Client: The target is an ESAT-6-like protein from Intrasporangiaceae: MSGQNIKVGSAGLDTLIQDMVKGVNDLKTKVSDMESDLKPYMSEWEAGAKGAFEDVKKNWNREVQDLNELLLDIKKAVEQSKESYLAGELKNKNSWS

My starting minibinder is: LAYPERIINLVIRATKRTVAEMVRVLDADIANVRANGGMSEADKARIIRLYRRAKRKARRRRRVNRRGLRRLIRKARRPAAQ

Computed backbone of the complex, before any changes:
């Protein structure tokens, strides 16, 4: 991870993104486990209850996808800030030119 | 027969815990950004604003998902009560 020279901001952000991705994946796993655990009951459920389960799965998948997209937006914004930081360092060297 | 309610409640609790952990991580990184000596104040403010947006979205998603899961519990109880 080559960005650790901005130790407080840049390296911490890479760790944040990894932690957030892990959290999202853990939630996806828990939803999958719930589906497996509920399988023995699904043949006994009324059609309305099955429909509600499918709606929950769809809403969950959409919300996880939305969170992933937001994490990517944060990553992009930080990478733009890294570029501005580096450009600012070069500008400081050239400020008398 | 095991109750689907118990299984669904475990997911509700896991979601609450995970969102709380995500918020805690975001708050820690906000503090790290504030302390960063290599970033301009304008860049710090922009990035912190995105972190705050992420916190709001995570809390809203928890609420929406909890509401949907609680609705599922009510439907599952109806089939179990019939």
């Amino acid at each position: 991870m080559s960005g650790q020279n901005i130790k407080v901001g840049s390296a911490g952000l890479d760790t944040l993104i990894q932690d957030m991705v892990k959290g999202v994946n853990d939630l996806k796993t828990k939803v999958s486990d719930m589906e497996s655990d509920l399988k023995p009951y699904m043949s006994e459920w009324e059609a309305g209850a099955k429909g509600a389960f499918e709606d929950v799965k769809k809403n969950w998948n959409r919300e996880v996808q939305d969170l992933n997209e937001l994490l990517l937006d944060i990553k992009k914004a930080v990478e733009q800030s890294k570029e501005s930081y580096l450009a600012g360092e070069l500008k400081n060297k050239n400020s008398w030119s | 027969l095991a109750y689907p309610e118990r299984i669904i409640n475990l997911v509700i609790r896991a979601t609450k815990r995970t969102v709380a952990e995500m918020v805690r991580v975001l708050d820690a990184d906000i503090a790290n950004v504030r302390a960063n000596g290599g970033m301009s104040e304008a860049d710090k403010a922009r990035i912190i604003r995105l972190y705050r947006r992420a916190k709001r979205k995570a809390r809203r998603r928890r609420r929406v998902n909890r509401r949907g899961l609680r609705r599922l519990i009510r439907k599952a109880r109806r089939p179990a009560a019939q």

Where do they meet?

Consultant: The binder lays two helices along a largely hydrophobic, helical face of the target. Its first helix runs from target Tyr41 past Met34 and Leu27 to Leu16. Its second returns from target Ser81 past Leu67 and Trp60 to Trp45. Every structure and outcome here is a computer prediction, not a measurement.

Client: With that design as the baseline, what does T18Q+P79E do?

Consultant: It is predicted to impair binding. Binder Thr18 rests against target Leu27, while binder Pro79 only grazes target Glu46. The variant cannot be placed reliably, so its contacts are unknown. A longer glutamine may fit poorly beside Leu27, but neither mutation can be blamed alone.

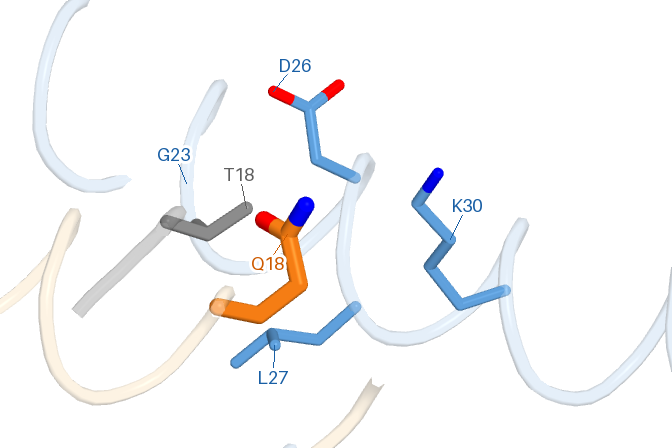
T18Q near target Asp26, Leu27 and Lys30, with the old side chain gray, the new one orange and target residues blue. These views use one predicted model apiece and draw its polar contacts as dashes; a bond that most other predictions lack is treated as absent in the text.

Client: What about L69V?

Consultant: That variant is a poorer predicted binder, with no dependable pose. In the second helix, binder Leu69 meets target Met34 and Val56. Valine is shorter and less favorable in helices, so it may fail to fill that space.

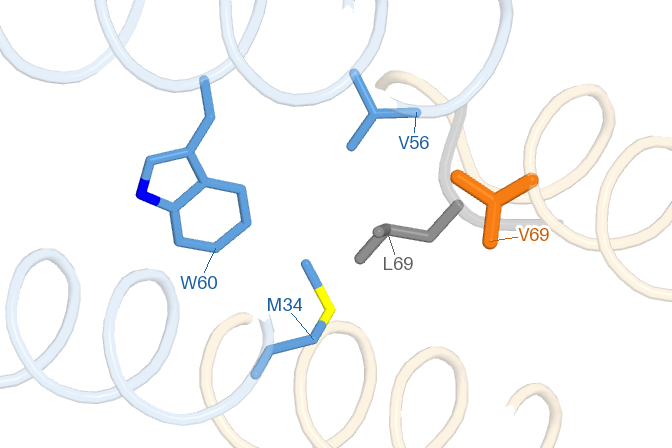
L69V overlaid on the baseline pose, with target Met34, Val56 and Trp60.

Client: And V11L?

Consultant: The modelled interaction gets weaker. Binder Val11, in the first helix, nestles against target Met34 and Trp60. Leucine's placement is uncertain, but as both side chains are hydrophobic, size or shape is the likelier problem.

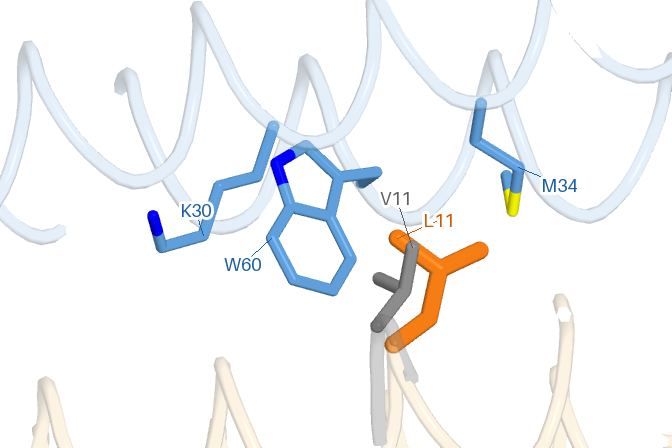
V11L overlaid on the baseline pose, with target Lys30, Met34 and Trp60.

Client: How does Y3W fare?

Consultant: It makes a poorer predicted binder. Binder Tyr3 only brushes target Tyr41, and the variant has no trustworthy pose, so the contacts leave this unexplained.

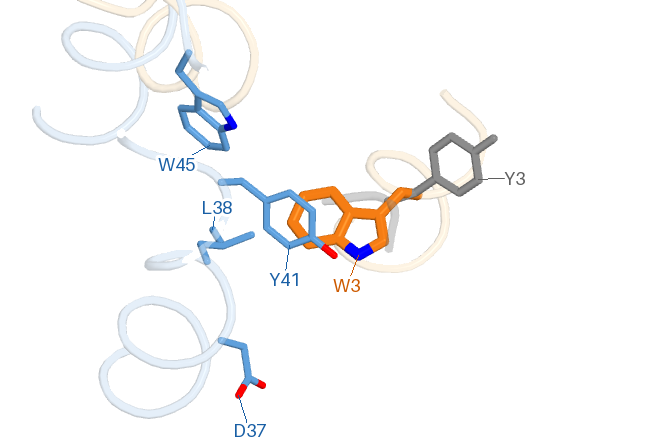
Y3W overlaid on the baseline pose, with target Leu38, Tyr41 and Trp45.

Client: What happens with N65G?

Consultant: Predicted binding stays about level, so the baseline stands. Binder Asn65 lies against target Trp60, whereas glycine makes no lasting contact. Binder Arg61 now reaches Trp60, perhaps compensating, though it loses its hydrogen bond to the backbone of target Glu63.

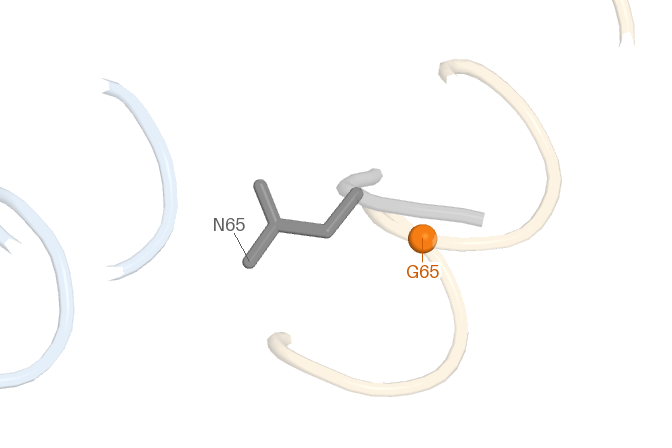
N65G with the old binder overlaid on the new pose, and no target residue near enough to draw.

Client: And R46E?

Consultant: This mutation is predicted to impair binding. Binder Arg46 skims target Ala77, Gln80 and Ser81, and no clear arrangement emerges with glutamate. The charge reversal may matter, but those faint contacts with neutral residues don't show how.

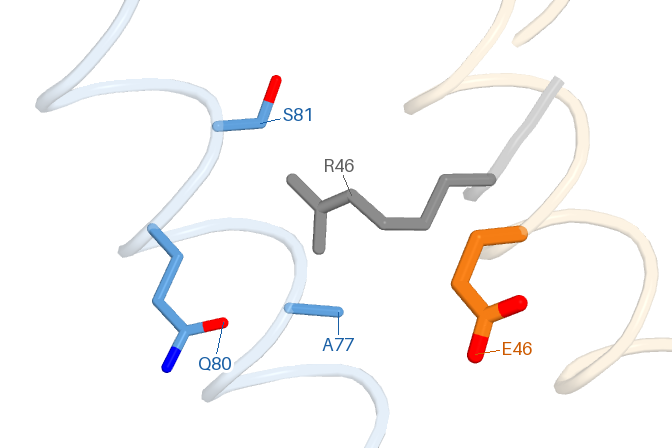
R46E beside target Ala77, Gln80 and Ser81.

Client: What does A14Y+T15Y give?

Consultant: A weaker modelled interaction. Binder Ala14 and Thr15 sit against target Lys30 and Trp60, respectively. Bulky rings replacing small side chains could hold the helices apart, but the new pose is unresolved and the mutations' effects can't be separated.

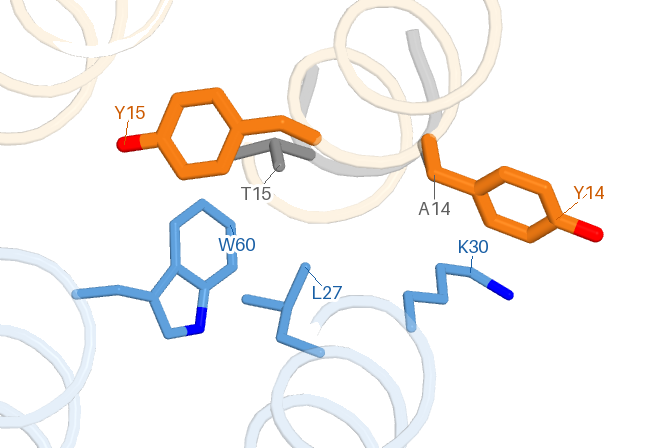
A14Y+T15Y overlaid on the baseline pose, with target Leu27, Lys30 and Trp60.

Client: How about K75S?

Consultant: The variant is a poorer predicted binder. Binder Lys75 lies across target Gly48 and Ala49. Serine may be too short to cover these small residues, though there is no reliable pose to confirm it.

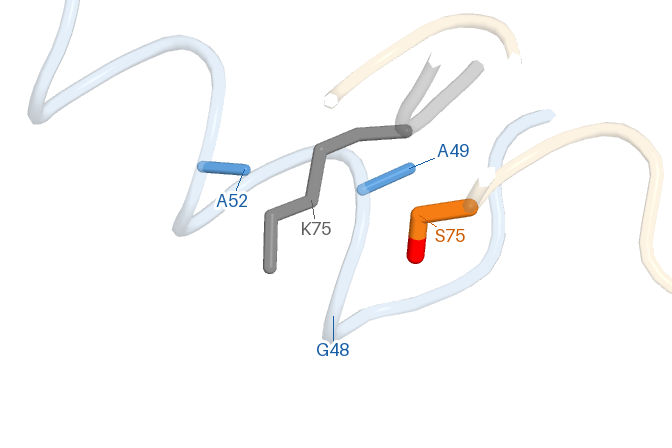
K75S beside target Gly48, Ala49 and Ala52.

Client: What about R61I?

Consultant: It is a far better predicted binder and becomes the baseline. Binder Arg61 contacts target Glu63 and Leu67 and hydrogen-bonds to the Glu63 backbone. Isoleucine gives up that bond but keeps both neighbors. A compact hydrocarbon probably suits the surface around Leu67 better than a flexible, charged side chain that is costly to bury.

Elsewhere, binder Thr18 gains a hydrogen bond to target Asp26, binder Lys57 gains a salt bridge with target Glu63, and binder Thr15 leaves target Trp60.

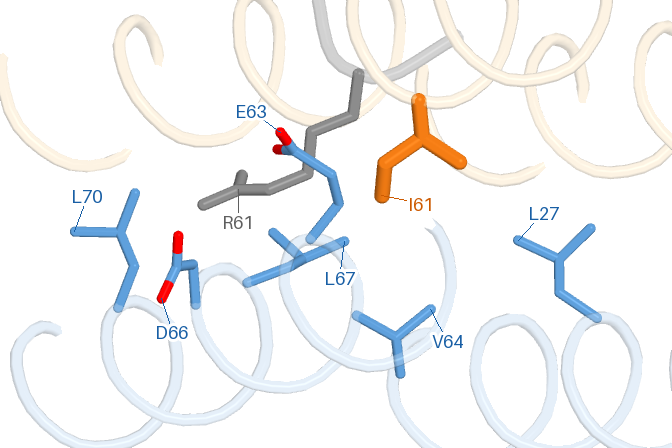
R61I among target Leu27, Glu63, Val64 and Leu67.

Client: What does R53H do on that baseline?

Consultant: The modelled interaction hardly changes, and the mutation is not kept. Arginine and histidine both lean on target Leu70, suggesting that this contact doesn't need arginine's length or charge. Binder Thr15 also returns to target Trp60.

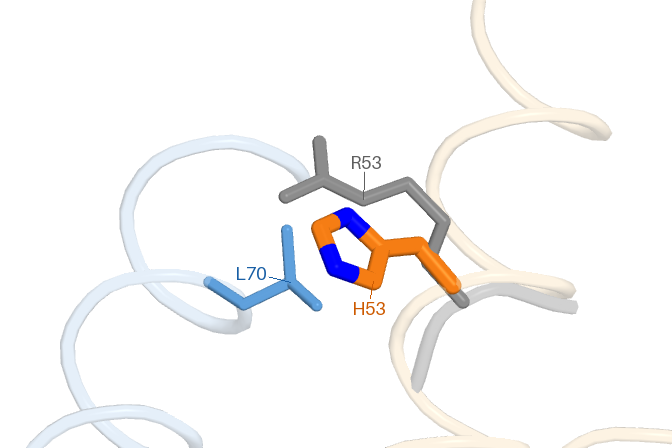
R53H next to target Leu70.

Client: And A76L+P79E?

Consultant: The pair is predicted to improve binding, and both join the baseline. Binder Ala76 touches target Trp45, and leucine extends that to Ala49. Binder Pro79 has no persistent contact, whereas glutamate settles against target Glu46 and Ala49 and hydrogen-bonds to their backbones, despite Glu46's like charge.

Added hydrophobic cover, the hydrogen bonds and removing a proline from a helix could all contribute. P79E also appears in the poorer variant with T18Q, so it guarantees nothing alone.

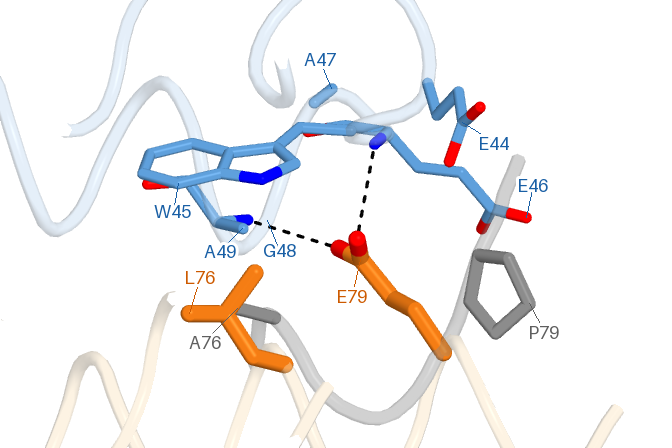
A76L+P79E beside target Trp45, Glu46 and Ala49.

Client: How does K57S compare?

Consultant: Predicted binding is about the same, so lysine stays. Binder Lys57 forms salt bridges with target Glu63 and Asp66 and touches Leu67, while serine keeps only the Leu67 contact. The bridges apparently add little, perhaps because water competes for those charges.

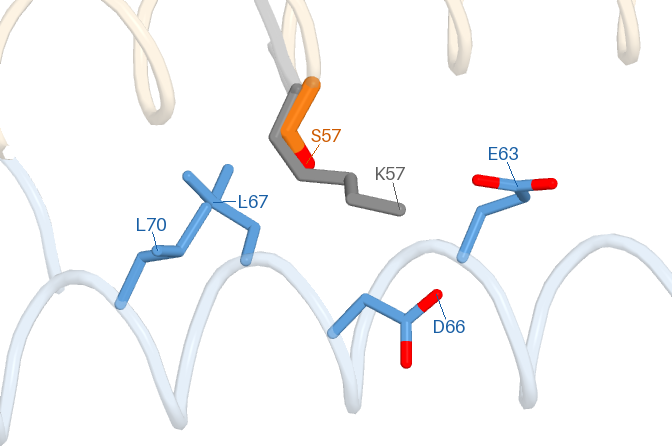
K57S near target Glu63, Asp66 and Leu67.

Client: What about P4D+I8F?

Consultant: The modelled interaction gets weaker, so neither is kept. Binder Pro4 rests on target Tyr41, while aspartate instead meets target Leu38 and hydrogen-bonds to Trp45. Binder Ile8 contacts target Leu38, and phenylalanine adds Met34 and Trp45. Binder Lys75 picks up target Ala52, but binder Arg71 loses its salt bridge with target Asp55.

A charge beside hydrophobic residues, or crowding by the ring, might outweigh the added contacts.

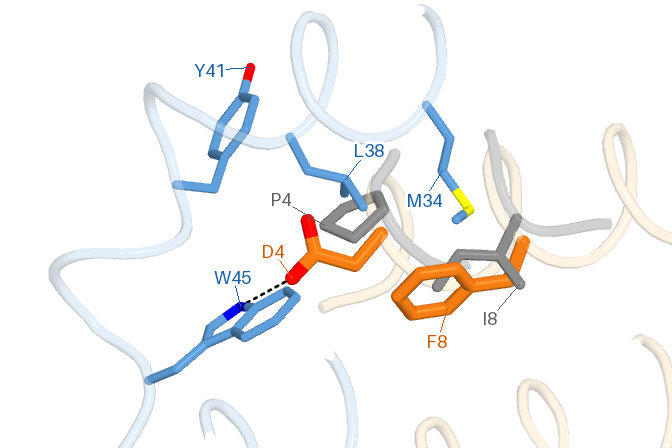
P4D+I8F among target Met34, Leu38, Tyr41 and Trp45.

Client: And K57R?

Consultant: It is a comparable predicted binder, leaving the baseline unchanged. Arginine keeps lysine's bridges to target Glu63 and Asp66 and its contact with Leu67, and also reaches Leu70. Together with serine, this suggests a tolerant position.

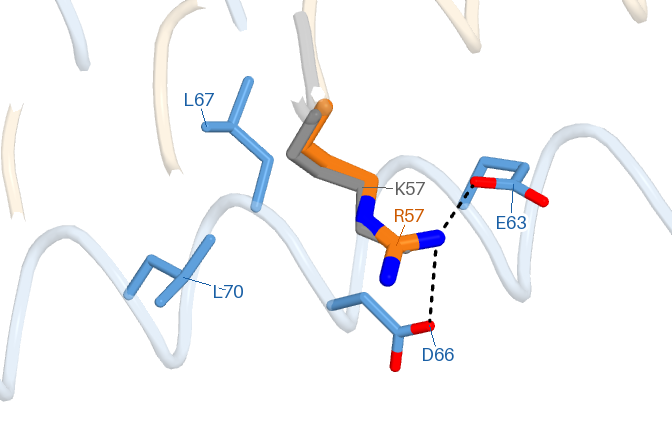
K57R near target Glu63, Asp66, Leu67 and Leu70.

Client: What does I7V do?

Consultant: It has little effect on predicted binding and isn't carried forward. Like binder Ile7, valine contacts target Asp37 and Leu38, and it adds Met34. Binder Pro4 gains target Leu38, while binder Val25 loses target Asp19. Either branched side chain seems adequate.

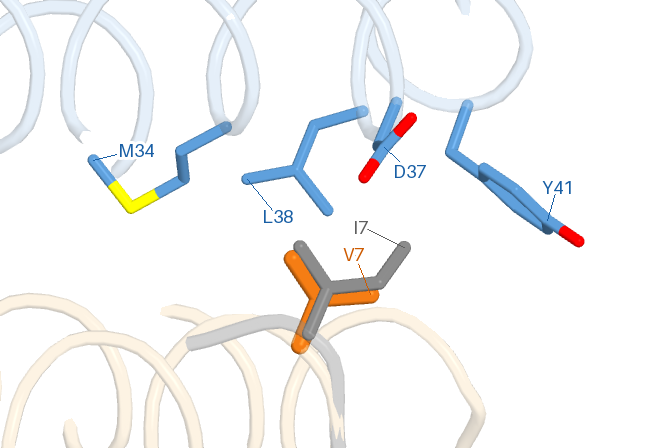
I7V beside target Met34, Asp37 and Leu38.

Client: How about V25M?

Consultant: The modelled interaction is about as strong, so valine remains. Binder Val25 touches target Leu16, Asp19 and Met20. Methionine keeps Asp19 and Met20 but loses Leu16, so its length brings no evident benefit.

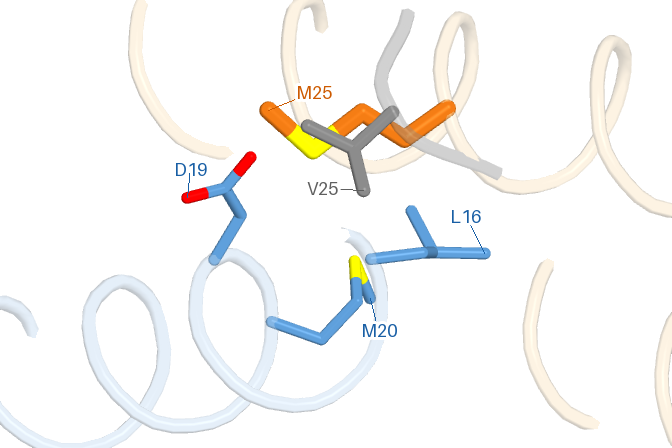
V25M beside target Leu16, Asp19 and Met20.

Client: And D29L?

Consultant: This variant is a better predicted binder and becomes the baseline. Binder Asp29 puts a charge against target Leu16, whereas leucine contacts both Leu16 and Ile17. Matching that hydrophobic patch plausibly explains the gain. Binder Ala28 also meets target Leu16, while binder Asp43 loses its packing and hydrogen bond with target Ser81.

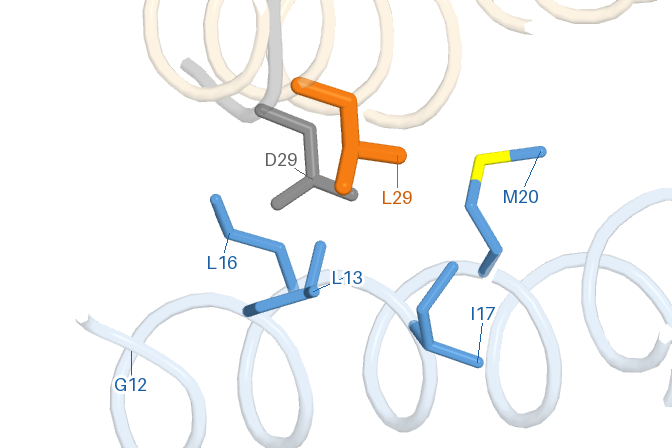
D29L among target Leu13, Leu16, Ile17 and Met20.

Client: Which design ranks highest overall?

Consultant: The one carrying D29L+R61I+A76L+P79E, a far better predicted binder than the start, with a confidently modelled interface: LAYPERIINLVIRATKRTVAEMVRVLDALIANVRANGGMSEADKARIIRLYRRAKRKARRIRRVNRRGLRRLIRKLRREAAQ

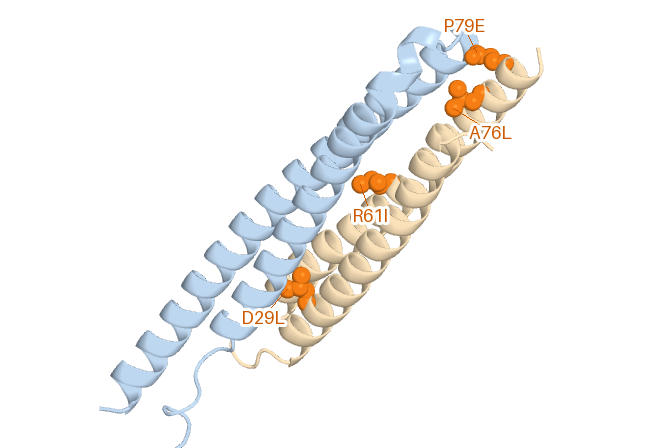
The final complex, with the target pale blue, the binder pale orange and side chains that differ from the start as orange spheres.

Client: So what does this target want from a binder?

Consultant: The predictions favor well-fitted hydrophobic side chains along both helices. The clearest case is binder Ile61, against target Leu27, Val64 and Leu67, followed by binder Leu29, against target Leu16 and Ile17. Both replace charged residues. Near the target's Trp45 loop, they favor binder Leu76 and Glu79 as a pair, combining packing with hydrogen bonds to the backbone. Binder Met22 and Leu72 also pack broadly, though no variant tests them.

Size appears to matter too. Around target Met34, the predictions prefer valine to leucine at binder position 11, but the reverse at 69. They also favor keeping binder Lys75 and, for unclear reasons, Tyr3 and Arg46. Binder positions 7, 25, 53, 57 and 65 tolerate the substitutions tried, and the salt bridges from 57 look dispensable.

They argue against paired tyrosines at binder positions 14 and 15, against P4D+I8F and, less certainly, against glutamine at 18. Extra contacts alone don't ensure better predicted binding; shape and chemistry have to suit the patch.